# Nanobody substitutions against a Pseudomonadota aldolase

The most distinctive residue of this site is an aspartate at the very tip of the target chain: a negative charge beside a sheet edge that mixes greasy isoleucines with polar side chains. The target is 2,4-dihydroxyhept-2-ene-1,7-dioic acid aldolase from Pseudomonadota, and the binder is a nanobody. Every structure and every outcome below was computed, and none was measured.

Target sequence: MTTQTLTATSIANIRTEKARGYLIQLCKHFAHKIDATFADNKGRIAFGAGVCELNAEDENILIAQVSTANETQLTTLEDVVERHLKRFALKEELSVQWVRD

Starting nanobody: QVQLQESGGGLVQPGGSLRLSCAASGSFLRIILMGWYRQAPGKQREQVATILPGGDTYYADSVKGRFTISRDNAKNTVYLQMNSLKPEDTAVYYCNAFTLTRGRRLERSWGQGTQVTVSS

Backbone model:
Amino acid sequence: MTTQTLTATSIANIRTEKARGYLIQLCKHFAHKIDATFADNKGRIAFGAGVCELNAEDENILIAQVSTANETQLTTLEDVVERHLKRFALKEELSVQWVRD
Amino acid sequence: QVQLQESGGGLVQPGGSLRLSCAASGSFLRIILMGWYRQAPGKQREQVATILPGGDTYYADSVKGRFTISRDNAKNTVYLQMNSLKPEDTAVYYCNAFTLTRGRRLERSWGQGTQVTVSS
């Protein structure tokens, strides 16, 4: 078993009153294919290329953190998460700005 | 571990002003966001204001136009300027922060709270 080091990290703070709803919807969407779970306003999706962690403890901010082994994979995972959130947001336009560490 | 130290609370007459401060210290890679909550006796804690890394802000409807949140990144400090204070603003005000730890995990931290009392 090969342990992958996830040294590339990106975080988006997404202003929305529906933070918990989107967190649950995103986790449920991916749970059909991969390890995706949520509890207590937190979610985790274990993609093959990395991990997305979601936090909806703030009522008006969805925090999304993606972590991967390199920046190329990071760009891919940022796009996957952002596209799905924007698709779920039928009644509002989400502003998603990723800040890399 | 992250410590949040509030200051600036006190007793003030209706219509008066107070400025709260909250300084973050300890071990973290960076602060993701900071904000203020408040809790009045017998009520649930409610969000008052939040400031994002890019400077965008959120305010509860009850304080819009009267309260201003700001940040000094060099000091890891957030401020809440409270003007035109009303008796219904009486509460314990709690600083809150989300930080990215050195282990690259997101953590939420709370201050111990500072009392604001608005009374004639």

Numbering is sequential along each chain. The aspartate is Asp101. Around it lie the target's Ile11, Ile61 and Ile63, the polar Asn13 and Asn55, the basic Arg15 and the acidic Glu53, Glu57 and Asp58. In the starting model, the binder's Arg30 formed a salt bridge with Asp101, while Ile32, Leu33, Leu52, Phe98, Leu100 and Leu106 covered the greasy patches.

## Arg30Ser + Leu52Phe

This double mutant had stronger predicted binding than the start and became the running best. In CDR1, Arg30 had formed a salt bridge with the target's Asp101; Ser30 kept only a hydrogen bond to it. In CDR2, Leu52 had packed against Asn13 and Ile61, and Phe52 reached Arg15 as well. The larger aromatic ring probably suited this patch, though the two substitutions were not tested apart.

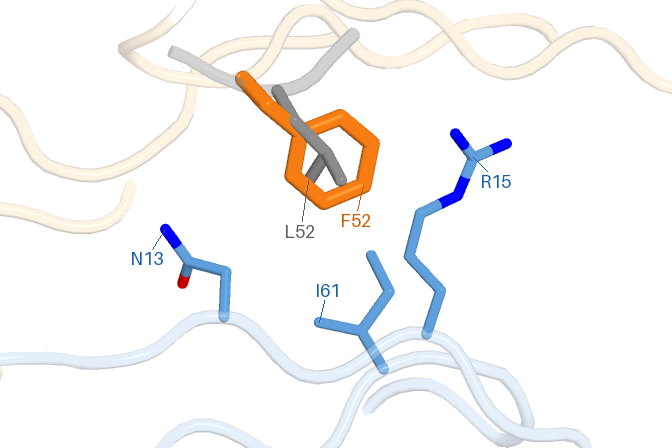
Close-up of Leu52Phe, with the old side chain in gray, the new one in orange and the target's Asn13, Arg15 and Ile61 in blue. Only one of the repeated predictions is pictured each time, with dashes for its possible hydrogen bonds; the text counts only contacts that most of the models share.

## Leu29Arg

Predicted binding was stronger again with this single substitution in CDR1, which was carried forward. Leu29 had made only slight contact with the target's Asp101, whereas Arg29 lay against it and formed a salt bridge. Opposite charges are the likely reason. The gain came despite losses elsewhere, including the binder's Arg105 salt bridge with Glu53.

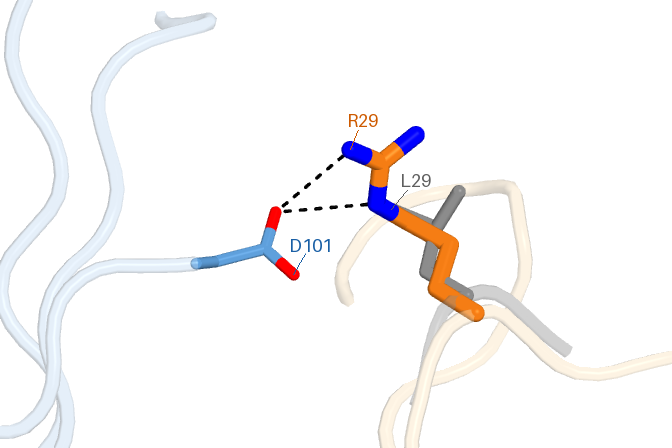
Close-up of Leu29Arg beside the target's Asp101.

## Thr50His + Asp56Val

Predicted binding was much weaker for this CDR2 double mutant, so the running best stood. His50 gained packing on the target's Ile61, where Thr50 had made little contact. Asp56, however, had held Arg15 in a salt bridge, and Val56 touched nothing steadily. Phe52 and the backbone of Thr57 also lost their contacts with Arg15. An uncharged valine cannot pair with arginine, which may account for much of the drop.

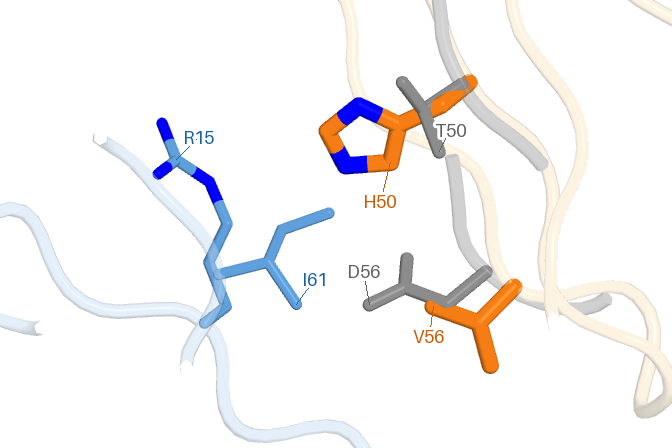
Close-up of Thr50His and Asp56Val with the target's Arg15 and Ile61.

## Phe98Ser + Leu100Ile

With these two CDR3 substitutions, predicted binding was much weaker and the running best was kept. Phe98 had packed on the target's Asn55 and Ile63, and Leu100 on Ile11 and Asp101. The mutant's placement on the target was too uncertain for its new contacts to be read. Serine is small and polar, a poor substitute for an aromatic ring beside isoleucine, but Leu100Ile may have contributed too.

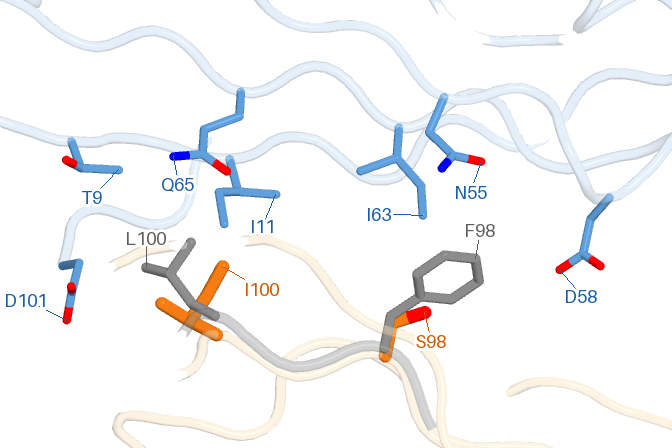
Close-up of Phe98Ser and Leu100Ile among target residues including Ile11, Asn55, Ile63 and Asp101.

## Asp56Leu + Phe98Ser

This pair, one substitution in CDR2 and one in CDR3, also gave much weaker predicted binding and was not adopted. It removed both the salt bridge from Asp56 to the target's Arg15 and the packing of Phe98 on Asn55 and Ile63. Again the modelled placement could not be trusted. Losing a charge pair and an aromatic ring together is a plausible cause, but the shares cannot be separated.

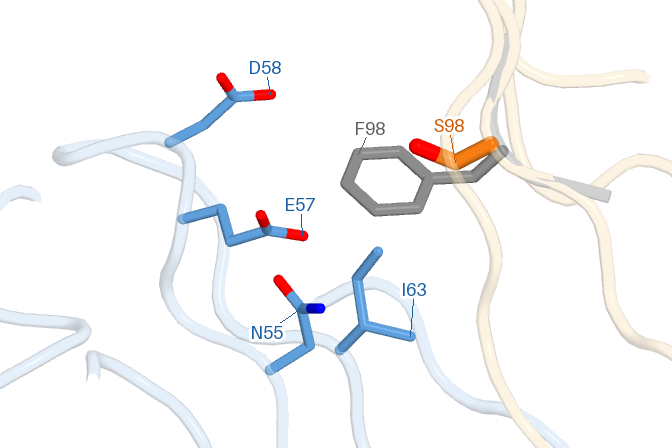
Close-up of Phe98Ser, with the mutant laid onto the earlier design's pose, near the target's Asn55, Glu57, Asp58 and Ile63.

## Ser30Arg + Leu106Met + Arg108Lys

The triple mutant was predicted to bind much more weakly, leaving the running best unchanged. Its contacts looked good all the same. Arg30 formed a salt bridge with the target's Asp101 and a hydrogen bond to the backbone of Val99. Met106 kept the packing of Leu106 on Asn55 and Ile63 and added Glu53, Leu54 and Gln65. Lys108 kept the salt bridge to Asp58 and packed on Glu57. These contacts do not explain the result.

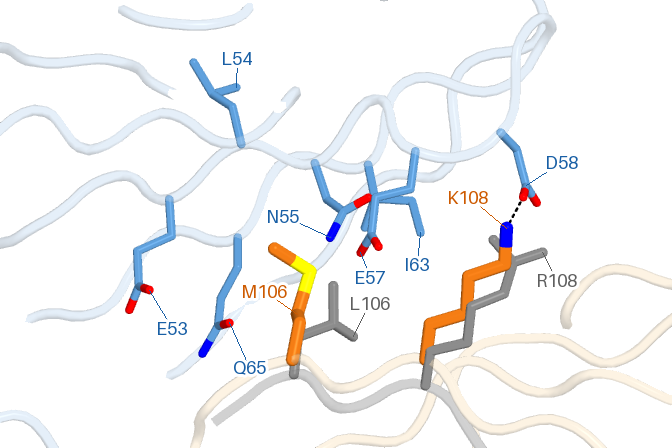
Close-up of Leu106Met and Arg108Lys with target residues including Glu53, Asn55, Asp58 and Ile63.

## Arg104Leu

Alone, this CDR3 substitution made predicted binding much weaker, and it was not carried forward. The side chain of Arg104 had formed a salt bridge with the target's Asp101 and a hydrogen bond to the backbone of Thr7. Leu104 only grazed Leu6, Thr9, Gln65 and Ser67. Leucine has no charge to offer Asp101, a likely handicap in this version of the binder. Contacts also slipped elsewhere, among them the salt bridge from Asp56 to Arg15.

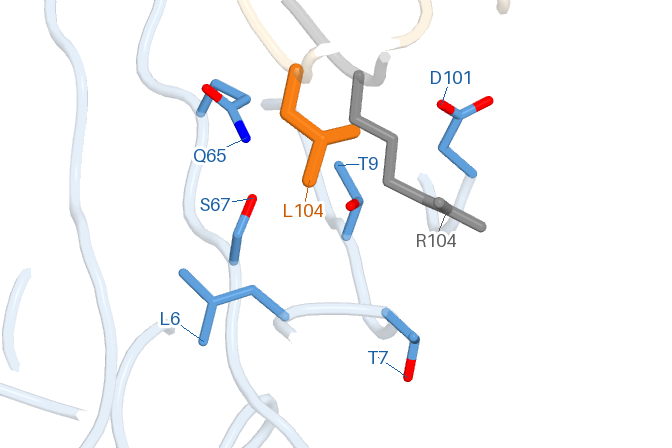
Close-up of Arg104Leu with target residues including Thr7, Gln65 and Asp101.

## Gly54Asp + Arg104Gly + Arg105Ser

Predicted binding was weaker for this triple mutant, though not drastically so, and the running best stayed. Position 54 in CDR2 and position 105 in CDR3 had no steady target contact before or after. Gly104 kept the backbone hydrogen bond to the target's Gln65 but lost the arginine's links to Thr7 and Asp101. With no side chain, glycine could not replace them, which probably mattered.

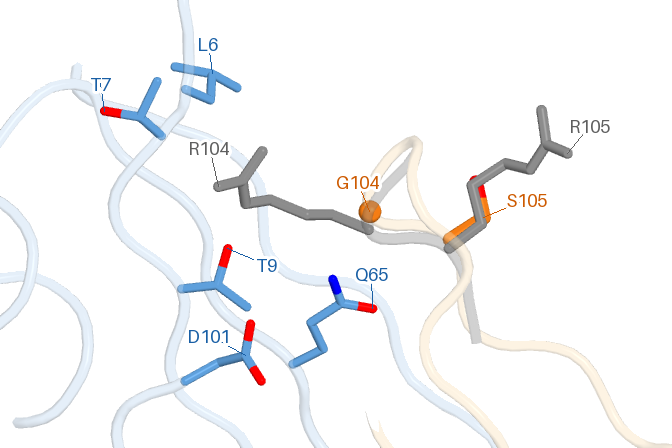
Close-up of Arg104Gly and Arg105Ser with target residues including Thr7, Gln65 and Asp101.

## Ile32Phe + Leu33Glu + Arg108Ser

This combination of two CDR1 substitutions and one in CDR3 had much weaker predicted binding and was set aside. Ile32 had packed on the target's Ile11, Leu33 on Asn13 and Ile63, and Arg108 had paired with Asp58. No reliable placement emerged for the mutant. A charged glutamate is poorly suited to a place beside isoleucine, a likely but unisolated part of the loss.

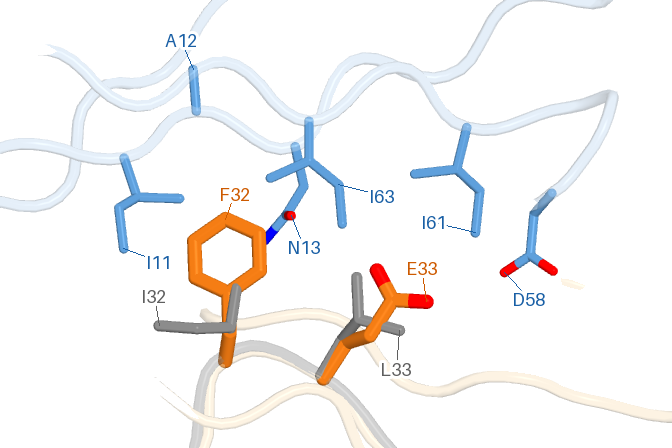
Close-up of Ile32Phe and Leu33Glu, with the mutant laid onto the earlier design's pose, near target residues including Ile11, Asn13 and Ile63.

## Phe52Trp + Pro53Ser

These neighboring CDR2 substitutions left predicted binding much weaker, and the running best held. Phe52 had packed on the target's Asn13, Arg15 and Ile61, while Pro53 had only brushed Asn13. The mutant's pose was too uncertain to interpret. Tryptophan's extra bulk may have been hard to fit, but Pro53Ser could equally have played a part.

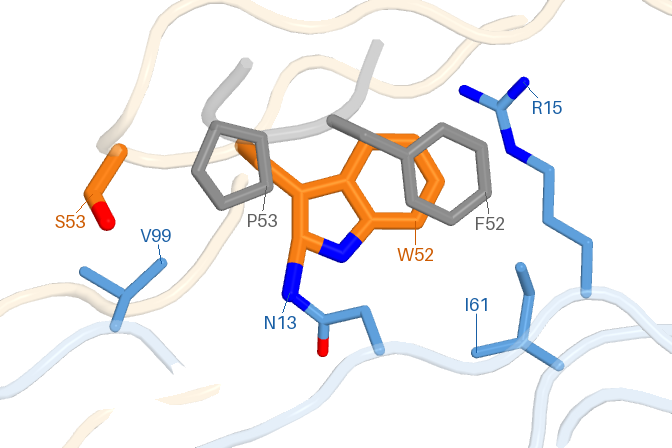
Close-up of Phe52Trp and Pro53Ser with the target's Asn13, Arg15, Ile61 and Val99.

## Ile32Val + Leu33Phe + Phe98Tyr

Much weaker predicted binding followed from this triple substitution, which was not kept. Val32 still packed on the target's Ile11, and Phe33 added Ile61 to the packing of Leu33 on Asn13 and Ile63. Tyr98 stayed on Ile63 and exchanged its packing on Asn55 for hydrogen bonds to Asn55 and Glu57. Nothing in these contacts accounts for so large a drop.

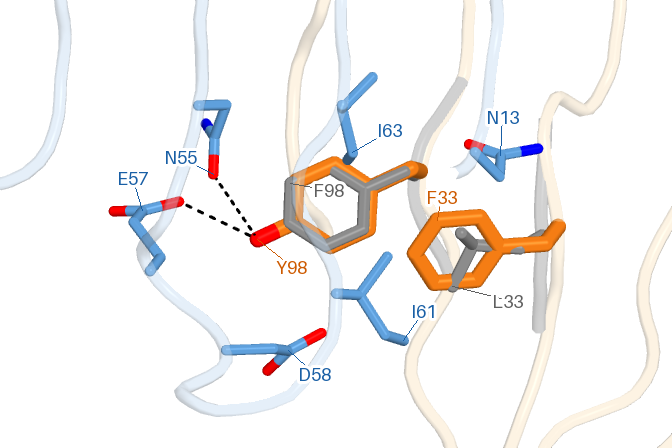
Close-up of Leu33Phe and Phe98Tyr with target residues including Asn13, Asn55, Ile61 and Ile63.

## Tyr58Arg + Arg104Leu + Leu106Ile

This triple mutant, spanning CDR2 and CDR3, had stronger predicted binding and became the running best. Tyr58 had barely met the target; Arg58 packed on Arg15 and Ile61 and formed a salt bridge with Asp58. Leu104 again made only glancing contacts in place of the arginine's bonds. Ile106 kept the packing on Asn55 and Ile63 and added Glu53 and Gln65. Arg29 now also formed hydrogen bonds with Thr9 and the backbone of Thr7. The new charge pair at Asp58 may have helped offset the loss at position 104, though no mutant isolated it.

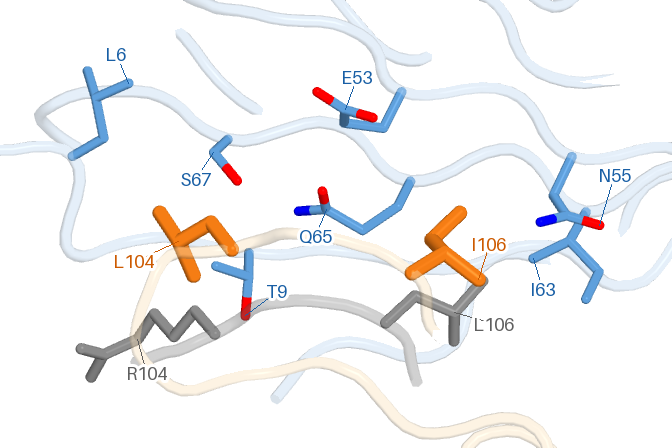
Close-up of Arg104Leu and Leu106Ile with target residues including Glu53, Asn55, Ile63 and Gln65.

## Ile32Val + Arg58Thr + Leu104Gly

For this triple mutant, predicted binding was much weaker than the running best, which remained in place. Val32 reproduced the contacts of Ile32 with the target's Ile11, Ile63 and Asn13. Thr58 kept only the packing on Arg15, giving up Ile61 and the salt bridge with Asp58. Gly104 had a backbone hydrogen bond to Gln65 but no side chain. The missing charge at position 58 is a reasonable suspect.

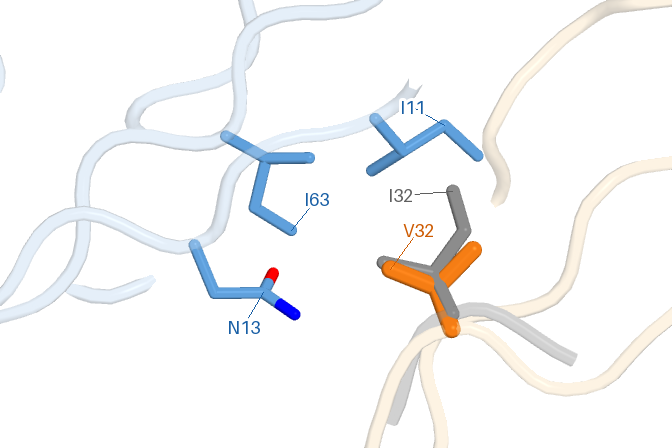
Close-up of Ile32Val with the target's Ile11, Asn13 and Ile63.

## Phe52Tyr + Phe98Tyr

Predicted binding was much weaker with both phenylalanines changed to tyrosine, and neither change was retained. Tyr52 packed on the target's Asn13, Arg15 and Ile61 just as Phe52 had. Tyr98 kept Asn55 and Ile63, gained a hydrogen bond to the backbone of Asp58 and lost its packing on Glu57 and Asp58. Arg58 also lost its salt bridge with Asp58, which may have contributed.

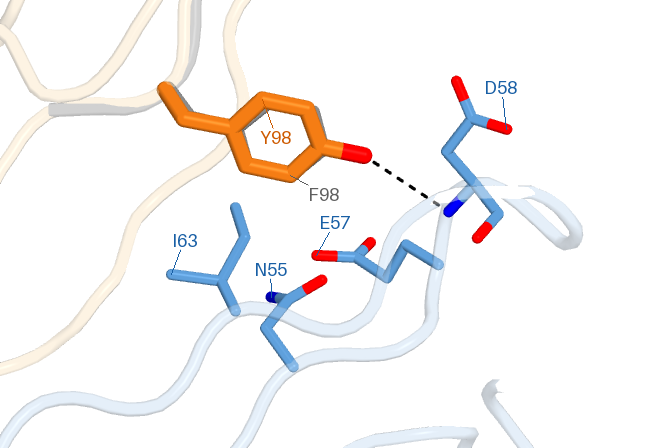
Close-up of Phe98Tyr with the target's Asn55, Glu57, Asp58 and Ile63.

## Ser30His + Ile106Gln

This pair brought much weaker predicted binding and left the running best as it was. His30 formed a hydrogen bond with the target's Asp101. Gln106 bonded to Gln65 and to the backbone of Glu53, but gave up the packing of Ile106 on Glu53 and Asn55. Arg29 lost its hydrogen bonds to Thr7 and Thr9. A polar glutamine probably suits the surface around Ile63 less well than a greasy side chain.

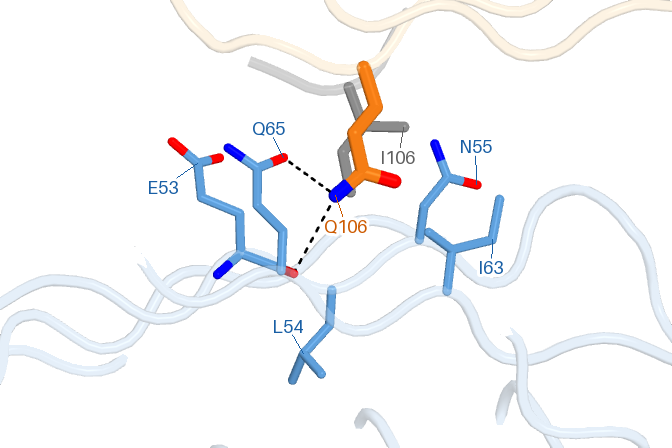
Close-up of Ile106Gln with the target's Glu53, Leu54, Asn55, Ile63 and Gln65.

## Arg105Leu + Arg108Lys

Predicted binding was weaker for this CDR3 pair, and the running best was retained. Arg105 had formed a salt bridge with the target's Glu53, despite lying near the like-charged Arg44; Leu105 barely met Glu53. Lys108 still packed on Glu57 but lost the arginine's hydrogen bond to that residue's backbone. Loss of the charge pair with Glu53 is a likely contributor.

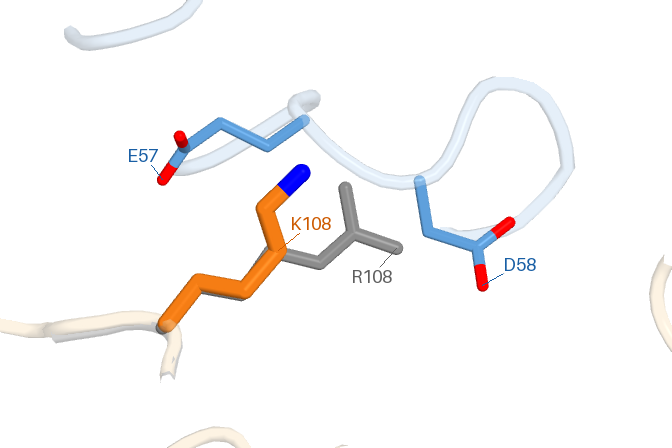
Close-up of Arg108Lys with the target's Glu57 and Asp58.

## The overall best

The best design combined Leu29Arg, Arg30Ser, Leu52Phe, Tyr58Arg, Arg104Leu and Leu106Ile. Its predicted binding was much stronger than that of the start, and its modelled interface was confident.

Final sequence: QVQLQESGGGLVQPGGSLRLSCAASGSFRSIILMGWYRQAPGKQREQVATIFPGGDTRYADSVKGRFTISRDNAKNTVYLQMNSLKPEDTAVYYCNAFTLTRGLRIERSWGQGTQVTVSS

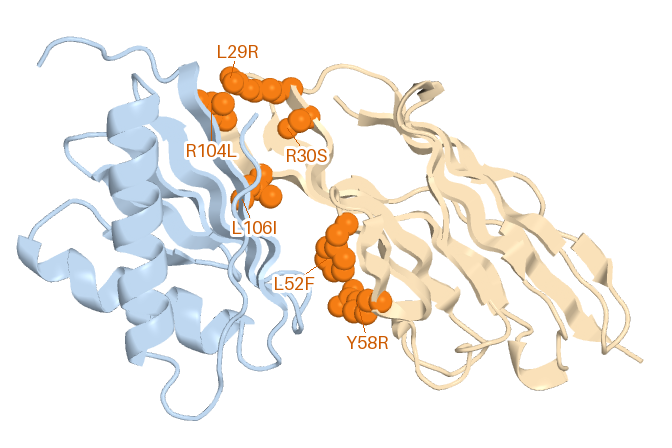
The whole final complex, with the target in pale blue, the binder in pale orange and the side chains that differ from the start as orange spheres.

## What this target wants from a binder

The predictions favor charge matched to charge around a greasy center. Arginine at binder position 29, facing the target's Asp101, has the clearest support because it was tested alone. Arg58 against Asp58, Asp56 against Arg15 and Arg105 against Glu53 fit the same pattern, though their evidence comes from combined substitutions.

For the center, the predictions favor Phe52 over Asn13, Arg15 and Ile61, and Phe98 beside Ile63. Serine or tyrosine at 98, and tryptophan or tyrosine at 52, appeared only in weaker mutants, always with companions. Isoleucine at 106 appeared in a stronger combination, methionine and glutamine in weaker ones. Ile32 and Leu33 are best left alone, even though some replacements kept their contacts.

Position 104 depends on its surroundings: leucine was unfavorable alone, yet part of a stronger combination. Avoid stripping charge from the salt bridges or putting polar groups into the greasy center, and do not assume that a fuller list of contacts means stronger predicted binding.